Student: The target is a CoA-binding domain-containing protein from Actinomycetota: MRERELADKAKVIAVVGASPDIYRPSNTVMRYLVAAGYDVRPVRPGGGTIYGRACVDSLSQIDVPIDIVDVFRNPGALVDVAKEAAQVGAKCLWLQEGLQSAEAARIAREAGLEYVENRCIKKVLNAAG

The starting minibinder is: NRAREILFRFFRLLDLAATYHQQGDKEKAREYARKALAMEEEVRANARPKEKEMVKETLGILESFL

Predicted complex (target, then binder):
Amino acid sequence: MRERELADKAKVIAVVGASPDIYRPSNTVMRYLVAAGYDVRPVRPGGGTIYGRACVDSLSQIDVPIDIVDVFRNPGALVDVAKEAAQVGAKCLWLQEGLQSAEAARIAREAGLEYVENRCIKKVLNAAG
Amino acid sequence: NRAREILFRFFRLLDLAATYHQQGDKEKAREYARKALAMEEEVRANARPKEKEMVKETLGILESFL
């Protein structure tokens, strides 16, 4: 319920760990979010575009307030992503399925961010009702 | 709304085609790719301006499954 409210209210979603590979979960979820009407900003060092959206190297290069930082990174990167999300003042740190980190949660909450872990935002939005 | 439903159906057909393609079932992959490609006129008509490049990119991917 709270996760659904966060997703429903969001306008700008940064996808950290974005990929142009259509077989990757980050690509599938990003495609869904774009089709649903979100302003999706892919974060992927090395440039390029994904579904017409120019990739940025880091969250700090996103020039608008970020509602949700949607994370598809390996567990070893989660603390650093949480620090970056806190630094840029994102409203929510959202760890996708299979990802959780007590330290990332602590960082996010101490900085005043909403925190979601181990949840697919696409599945949350697709839940019946 | 109707436009969003059209785009979501289009992308679900891509997901099915891609799944069968990855599994090596070329006949099923082509079947779903053709179904998605049959939606081209309807999808282009309902895509918002900021979605048009995504639609073009997706159509190209679907054609690669044929």
């Amino acid at each position: 319920m709270r996760e659904r409210e966060l997703a429903d209210k969001a306008k700008v979603i940064a996808v950290v760990g974005a990929s142009p590979d259509i077989y990757r979960p980050s690509n599938t979820v990003m495609r869904y979010l774009v089709a649903a009407g979100y302003d999706v900003r892919p974060v992927r060092p090395g440039g390029g575009t994904i579904y017409g959206r120019a990739c940025v190297d880091s969250l700090s290069q996103i020039d608008v307030p970020i509602d949700i930082v949607d994370v598809f990174r390996n567990p070893g990167a989660l603390v650093d992503v949480a620090k970056e999300a806190a630094q840029v003042g994102a409203k929510c740190l959202w760890l996708q399925e299979g990802l959780q980190s007590a330290e990332a949660a602590r960082i996010a909450r101490e900085a005043g961010l909403e925190y979601v872990e181990n949840r697919c935002i696409k599945k949350v939005l697709n839940a019946a009702g | 709304n109707r436009a969003r439903e059209i785009l979501f159906r289009f992308f679900r057909l891509l997901d099915l085609a891609a799944t069968y393609h990855q599994q090596g079932d070329k006949e099923k992959a082509r079947e779903y790719a053709r179904k998605a490609l049959a939606m081209e006129e309807e999808v282009r008509a309902n895509a918002r301006p900021k979605e048009k490049e995504m639609v073009k990119e997706t159509l190209g991917i679907l054609e690669s499954f044929l």

Tutor: Every structure and effect here is computed, with outcomes judged at the predicted interface rather than measured.

Student: Which way does predicted binding move with R4I+M54R?

Tutor: Downward, so the starting design remains the parent, our best so far. The swaps remove a positive charge from binder helix 1 and add one to helix 3. Neither design has a reliable pose, so contacts cannot explain the drop.

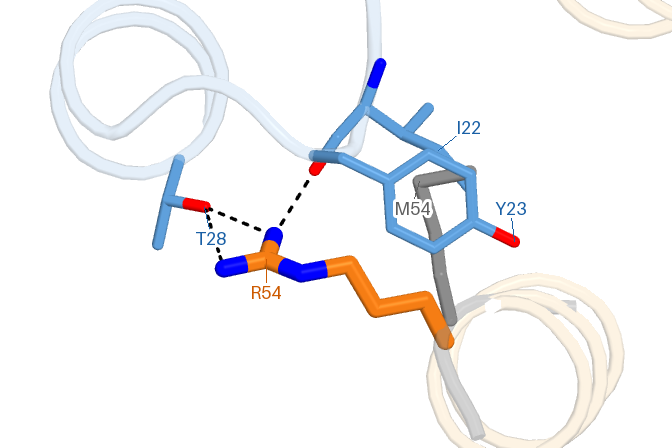
M54R near target I22, Y23 and T28, with the old binder overlaid on the new pose, the old side chain gray, the new orange and target residues blue. These views use one predicted model apiece and draw its polar contacts as dashes; the text goes by what most predictions agree on, which may be fewer bonds.

Student: Is D15N+E57K predicted to bind worse than the parent?

Tutor: Yes, worse. Both of the binder's helices 1 and 3 lose an acidic side chain, but the placement is still too uncertain to say why that hurts.

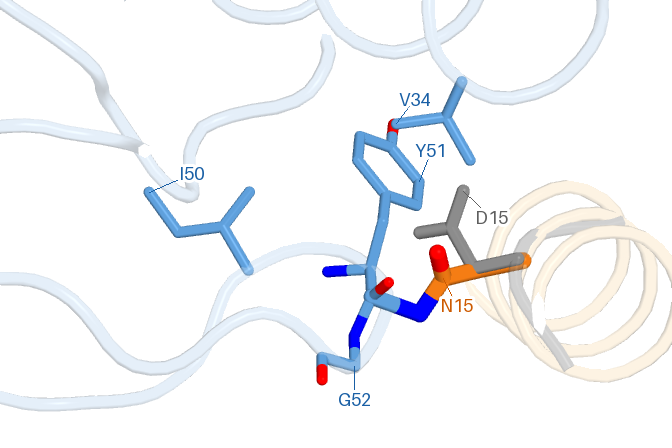
D15N near target V34, Y51 and G52, with the old binder overlaid on the new pose.

Student: Does K50A+E57Q increase predicted binding, decrease it or leave it unchanged?

Tutor: It increases it greatly, and this mutant becomes the parent. A credible pose appears: in binder helix 3, A50 hydrogen-bonds through its backbone to target R53, and Q57 rests against target Y51. Removing lysine may relieve repulsion from that arginine, though the swaps share the credit.

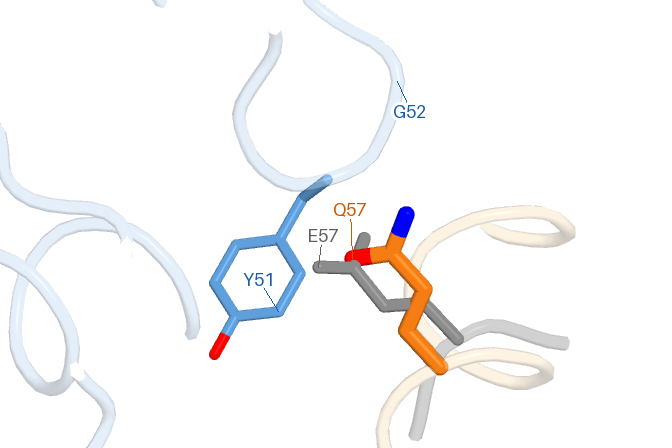
E57Q beside target Y51 and G52.

Student: How does L7F+D15S compare with the parent in predicted affinity?

Tutor: It falls far short, and the pose becomes uncertain. In the parent's helix 1, L7 grazes target A35 and D15 forms a salt bridge with target R31. Serine cannot supply that charge, a plausible cost, but the bulkier F7 could also contribute.

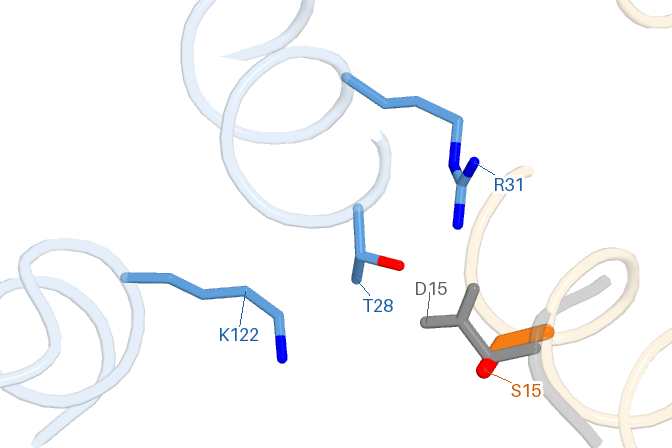
D15S with target T28, R31 and K122.

Student: Would Q57W+T58M be expected to compromise the binder's hold?

Tutor: Yes, severely. Binder W57 keeps the contact with target Y51 and reaches I22, while M58 packs against target R31, which threonine only brushed. However, binder E53 loses its contact with Y51. The larger side chains may shift helix 3 unfavorably.

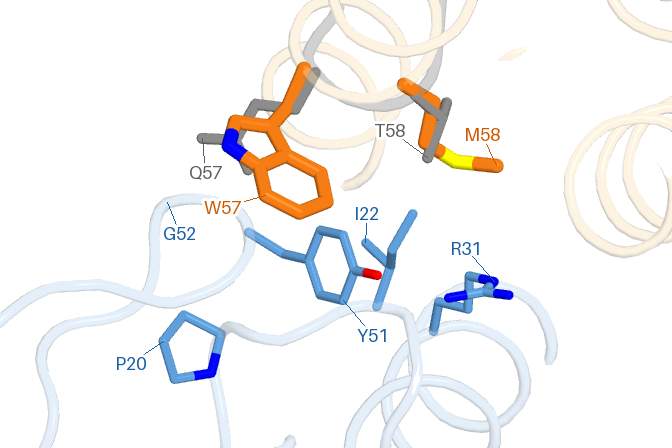
Q57W+T58M among target P20, I22, R31, Y51 and G52.

Student: Where does G60P take predicted binding?

Tutor: Sharply downward, leaving no dependable pose. Binder G60 has no steady target contact, but it lies within helix 3. Proline lacks a backbone amide hydrogen and probably distorts that helix.

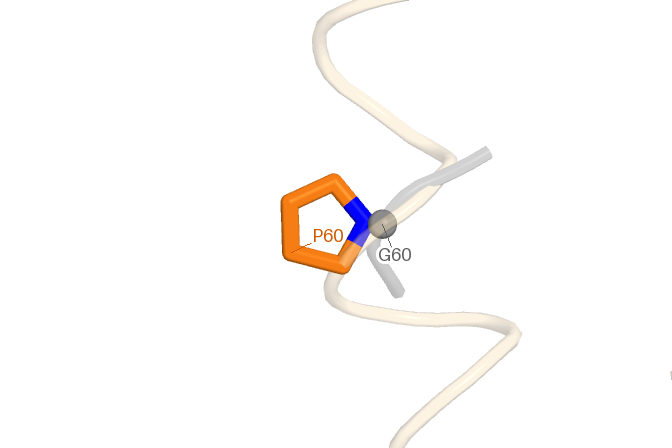
G60P, with the mutant overlaid on the parent's pose and no target residue close enough to draw.

Student: Is T19K+Q57E a weaker binder in the predictions?

Tutor: No, it's better, and becomes the parent. Binder position 57, glutamate once again, still packs against target Y51 and now hydrogen-bonds to its backbone. Binder position 19, in helix 1, makes no lasting contact as either residue. The new bond may help, but neither swap is isolated.

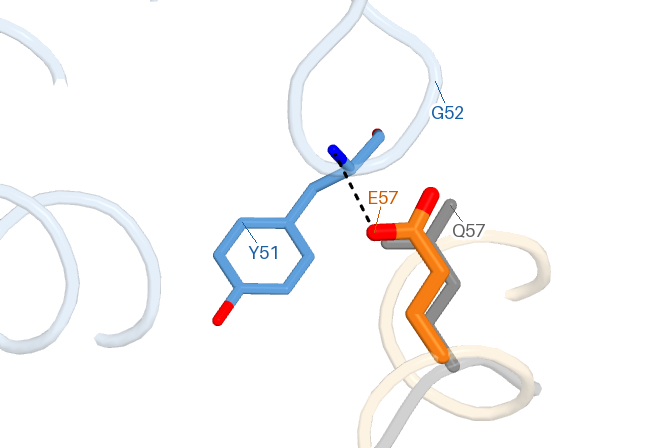
Q57E beside target Y51 and G52.

Student: How would you classify the predicted effect of Q22N+A50R on binding?

Tutor: A large decrease. Binder position 22 touches target Y23 either way, and binder F8 gains contact with target A36. R50 keeps the backbone bond to target R53 but brings a positive charge close to it. Repulsion would fit the poor showing of designs with K50, although N22 may contribute.

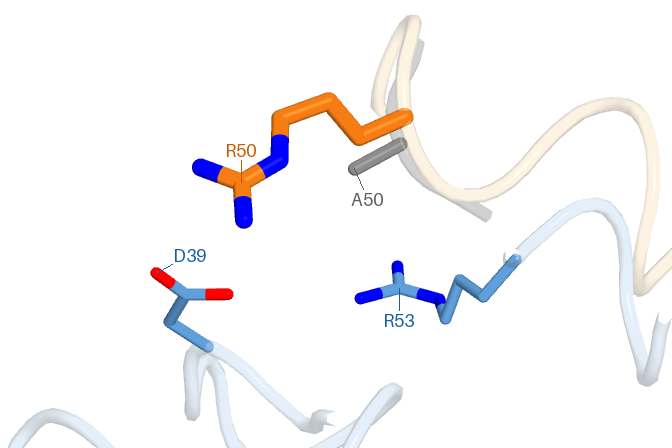
A50R near target D39 and R53.

Student: How does I61Y measure up in predicted affinity?

Tutor: It matches the parent closely and is not kept. Both residues at this helix 3 position pack against target I22. Tyrosine adds a hydrogen bond to the backbone of target P20, without evident benefit.

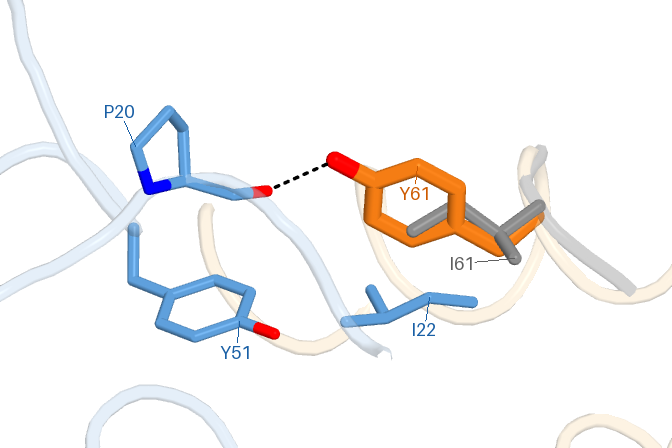
Y61 from the I61Y swap with target P20, I22 and Y51.

Student: Is M54G likely to loosen the modelled hold?

Tutor: Yes. Binder M54 packs against target R31, V34 and Y51, whereas glycine only skims Y51 and G52. Binder L7 and F8 gain packing, but F11, A50 and E53 lose contacts. Methionine's long, flexible side chain seems to fill space that glycine leaves empty, and glycine also favors helices less.

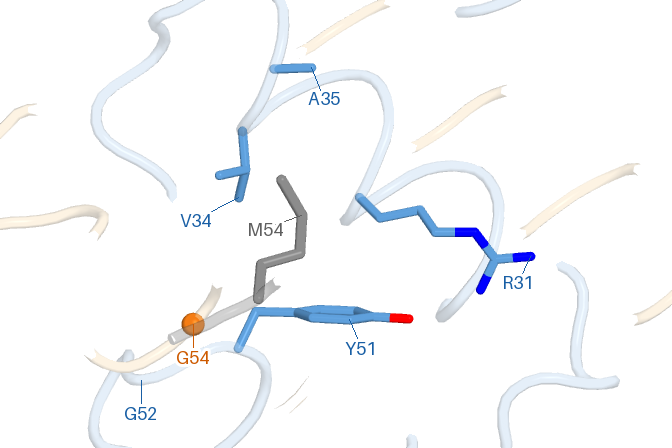
M54G with target R31, V34, A35, Y51 and G52.

Student: Which direction does predicted binding go with E57D+I61L?

Tutor: Far downward. Binder L61 still meets target I22, but D57 loses both the hydrogen bond and the packing with target Y51. Binder A50 and E53 lose contacts too, despite gains elsewhere, including a salt bridge from binder D15 to target K122. Aspartate may simply be too short, though leucine's share is unknown.

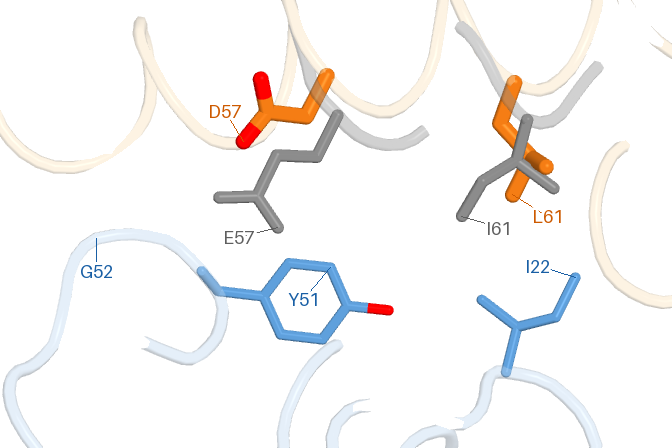
E57D+I61L near target I22, Y51 and G52.

Student: Does R4M+L14D come out worse in predicted binding?

Tutor: Yes, much worse, with no trustworthy pose. In the parent's helix 1, R4 hydrogen-bonds to the backbone of target A35 and L14 lies against target R31. Methionine lacks arginine's donor groups, and aspartate replaces a greasy surface with a short, charged one. Either could be responsible.

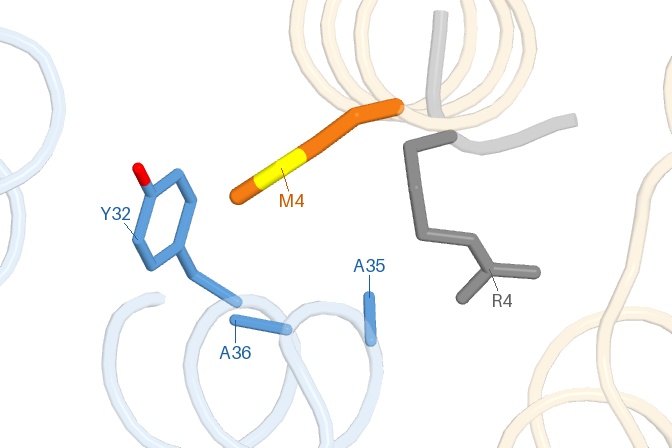
R4M with target Y32, A35 and A36.

Student: With L7F+L14F, is predicted binding increased, decreased or unchanged?

Tutor: Essentially unchanged, so the parent stays. Binder F14 packs against target R31 as leucine did, and F7 and M54 gain packing on target A35. Meanwhile, binder R4 loses its bond to A35, and binder A18 leaves target Y23. Gains and losses may cancel.

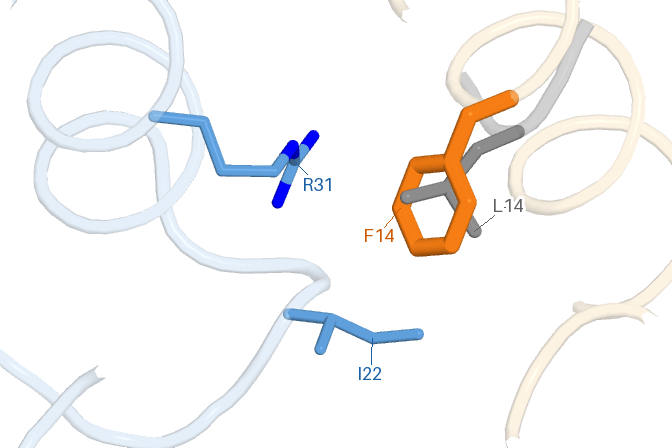
L14F near target I22 and R31.

Student: Where does R48P stand against the parent in predicted affinity?

Tutor: About level, and it is not adopted. Binder R48 only brushes target A35, A36 and G37, and proline makes no steady contact. Binder R4 and A50 lose hydrogen bonds while R4, L7 and F8 gain packing. Position 48 is in a loop, which probably accommodates proline better than helix 3 does.

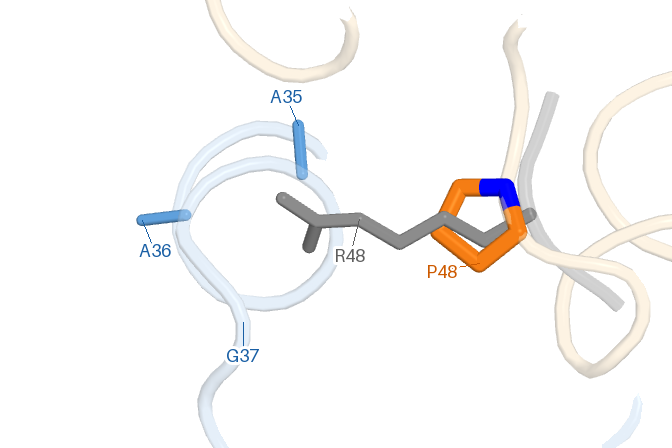
R48P near target A35, A36 and G37.

Student: Would D15S alone be expected to weaken the hold?

Tutor: Yes. Binder D15 forms a salt bridge with target R31 and a hydrogen bond with target Y32, while serine hardly reaches R31. Binder F11 also loses packing on Y32, and H21 its bond to target Y23, though M54 gains contact with A35. This isolated swap suggests that aspartate's charge and reach matter.

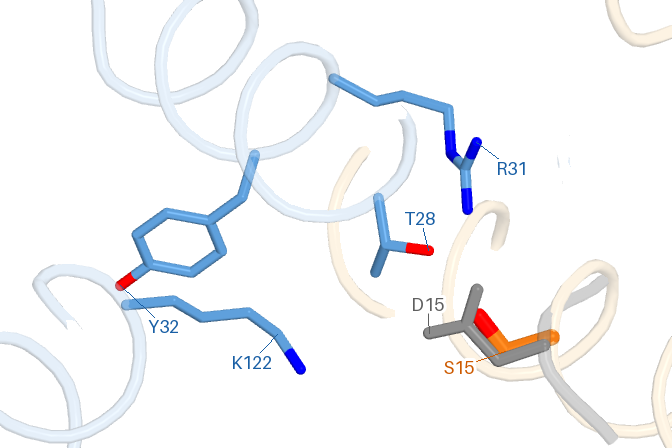
D15S with target T28, R31, Y32 and K122.

Student: Which way does E51Q move predicted binding?

Tutor: Strongly upward, and it is kept. In binder helix 3, E51 has only glancing contact with target V34 and A35. Q51 hydrogen-bonds to both backbones and packs against V34. Glutamine's amide can donate to backbone carbonyls, which charged glutamate cannot, probably explaining the gain. Binder R4 also trades its bond to A35 for one to the backbone of target L125 and packs against A36, while binder L7 settles onto A35.

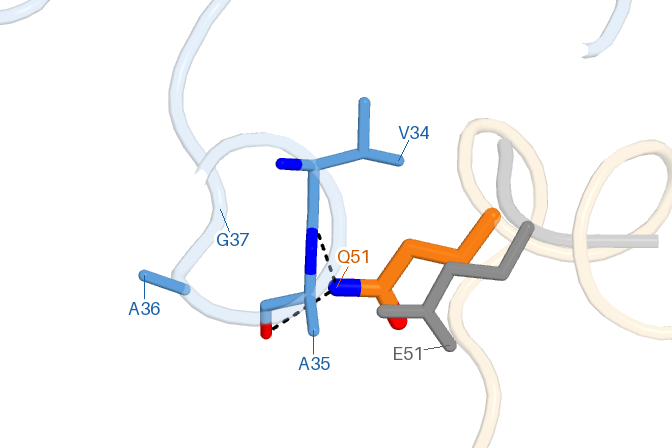
E51Q with target V34, A35, A36 and G37.

Student: Which design is best overall?

Tutor: That last mutant, with a confident interface and far better predicted binding than the start. Its net changes are T19K+K50A+E51Q, since position 57 returns to glutamate.

Its sequence is: NRAREILFRFFRLLDLAAKYHQQGDKEKAREYARKALAMEEEVRANARPAQKEMVKETLGILESFL

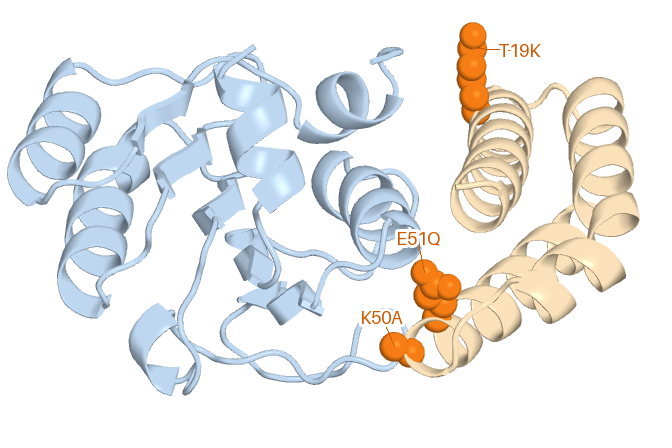
The final complex, with the target pale blue, the binder pale orange and side chains differing from the start as orange spheres.

Student: So what does this target want from a binder?

Tutor: The predictions favor hydrophobic packing and well-matched polar groups around the target helix bearing R31, Y32, V34 and A35. From binder helix 1, that means aspartate at 15 for R31 and Y32, phenylalanines at 8 and 11 against Y32 and A35, and leucine or phenylalanine at 7 and 14. Binder R4 reaches the target backbone, while H21 and Q22 meet target Y23.

From binder helix 3, they favor glutamine at 51 for the V34 and A35 backbones, methionine at 54 across R31, V34 and Y51, and a small, neutral residue at 50 beside target R53. Glutamate suits 57 against target Y51, and isoleucine or tyrosine suits 61 against target I22.

They disfavor serine at binder position 15, glutamate at 51, glycine at 54 and proline at 60. On the weaker evidence of paired swaps, they also argue against positive charge at 50, aspartate at 14 or 57, and added bulk at 57 and 58.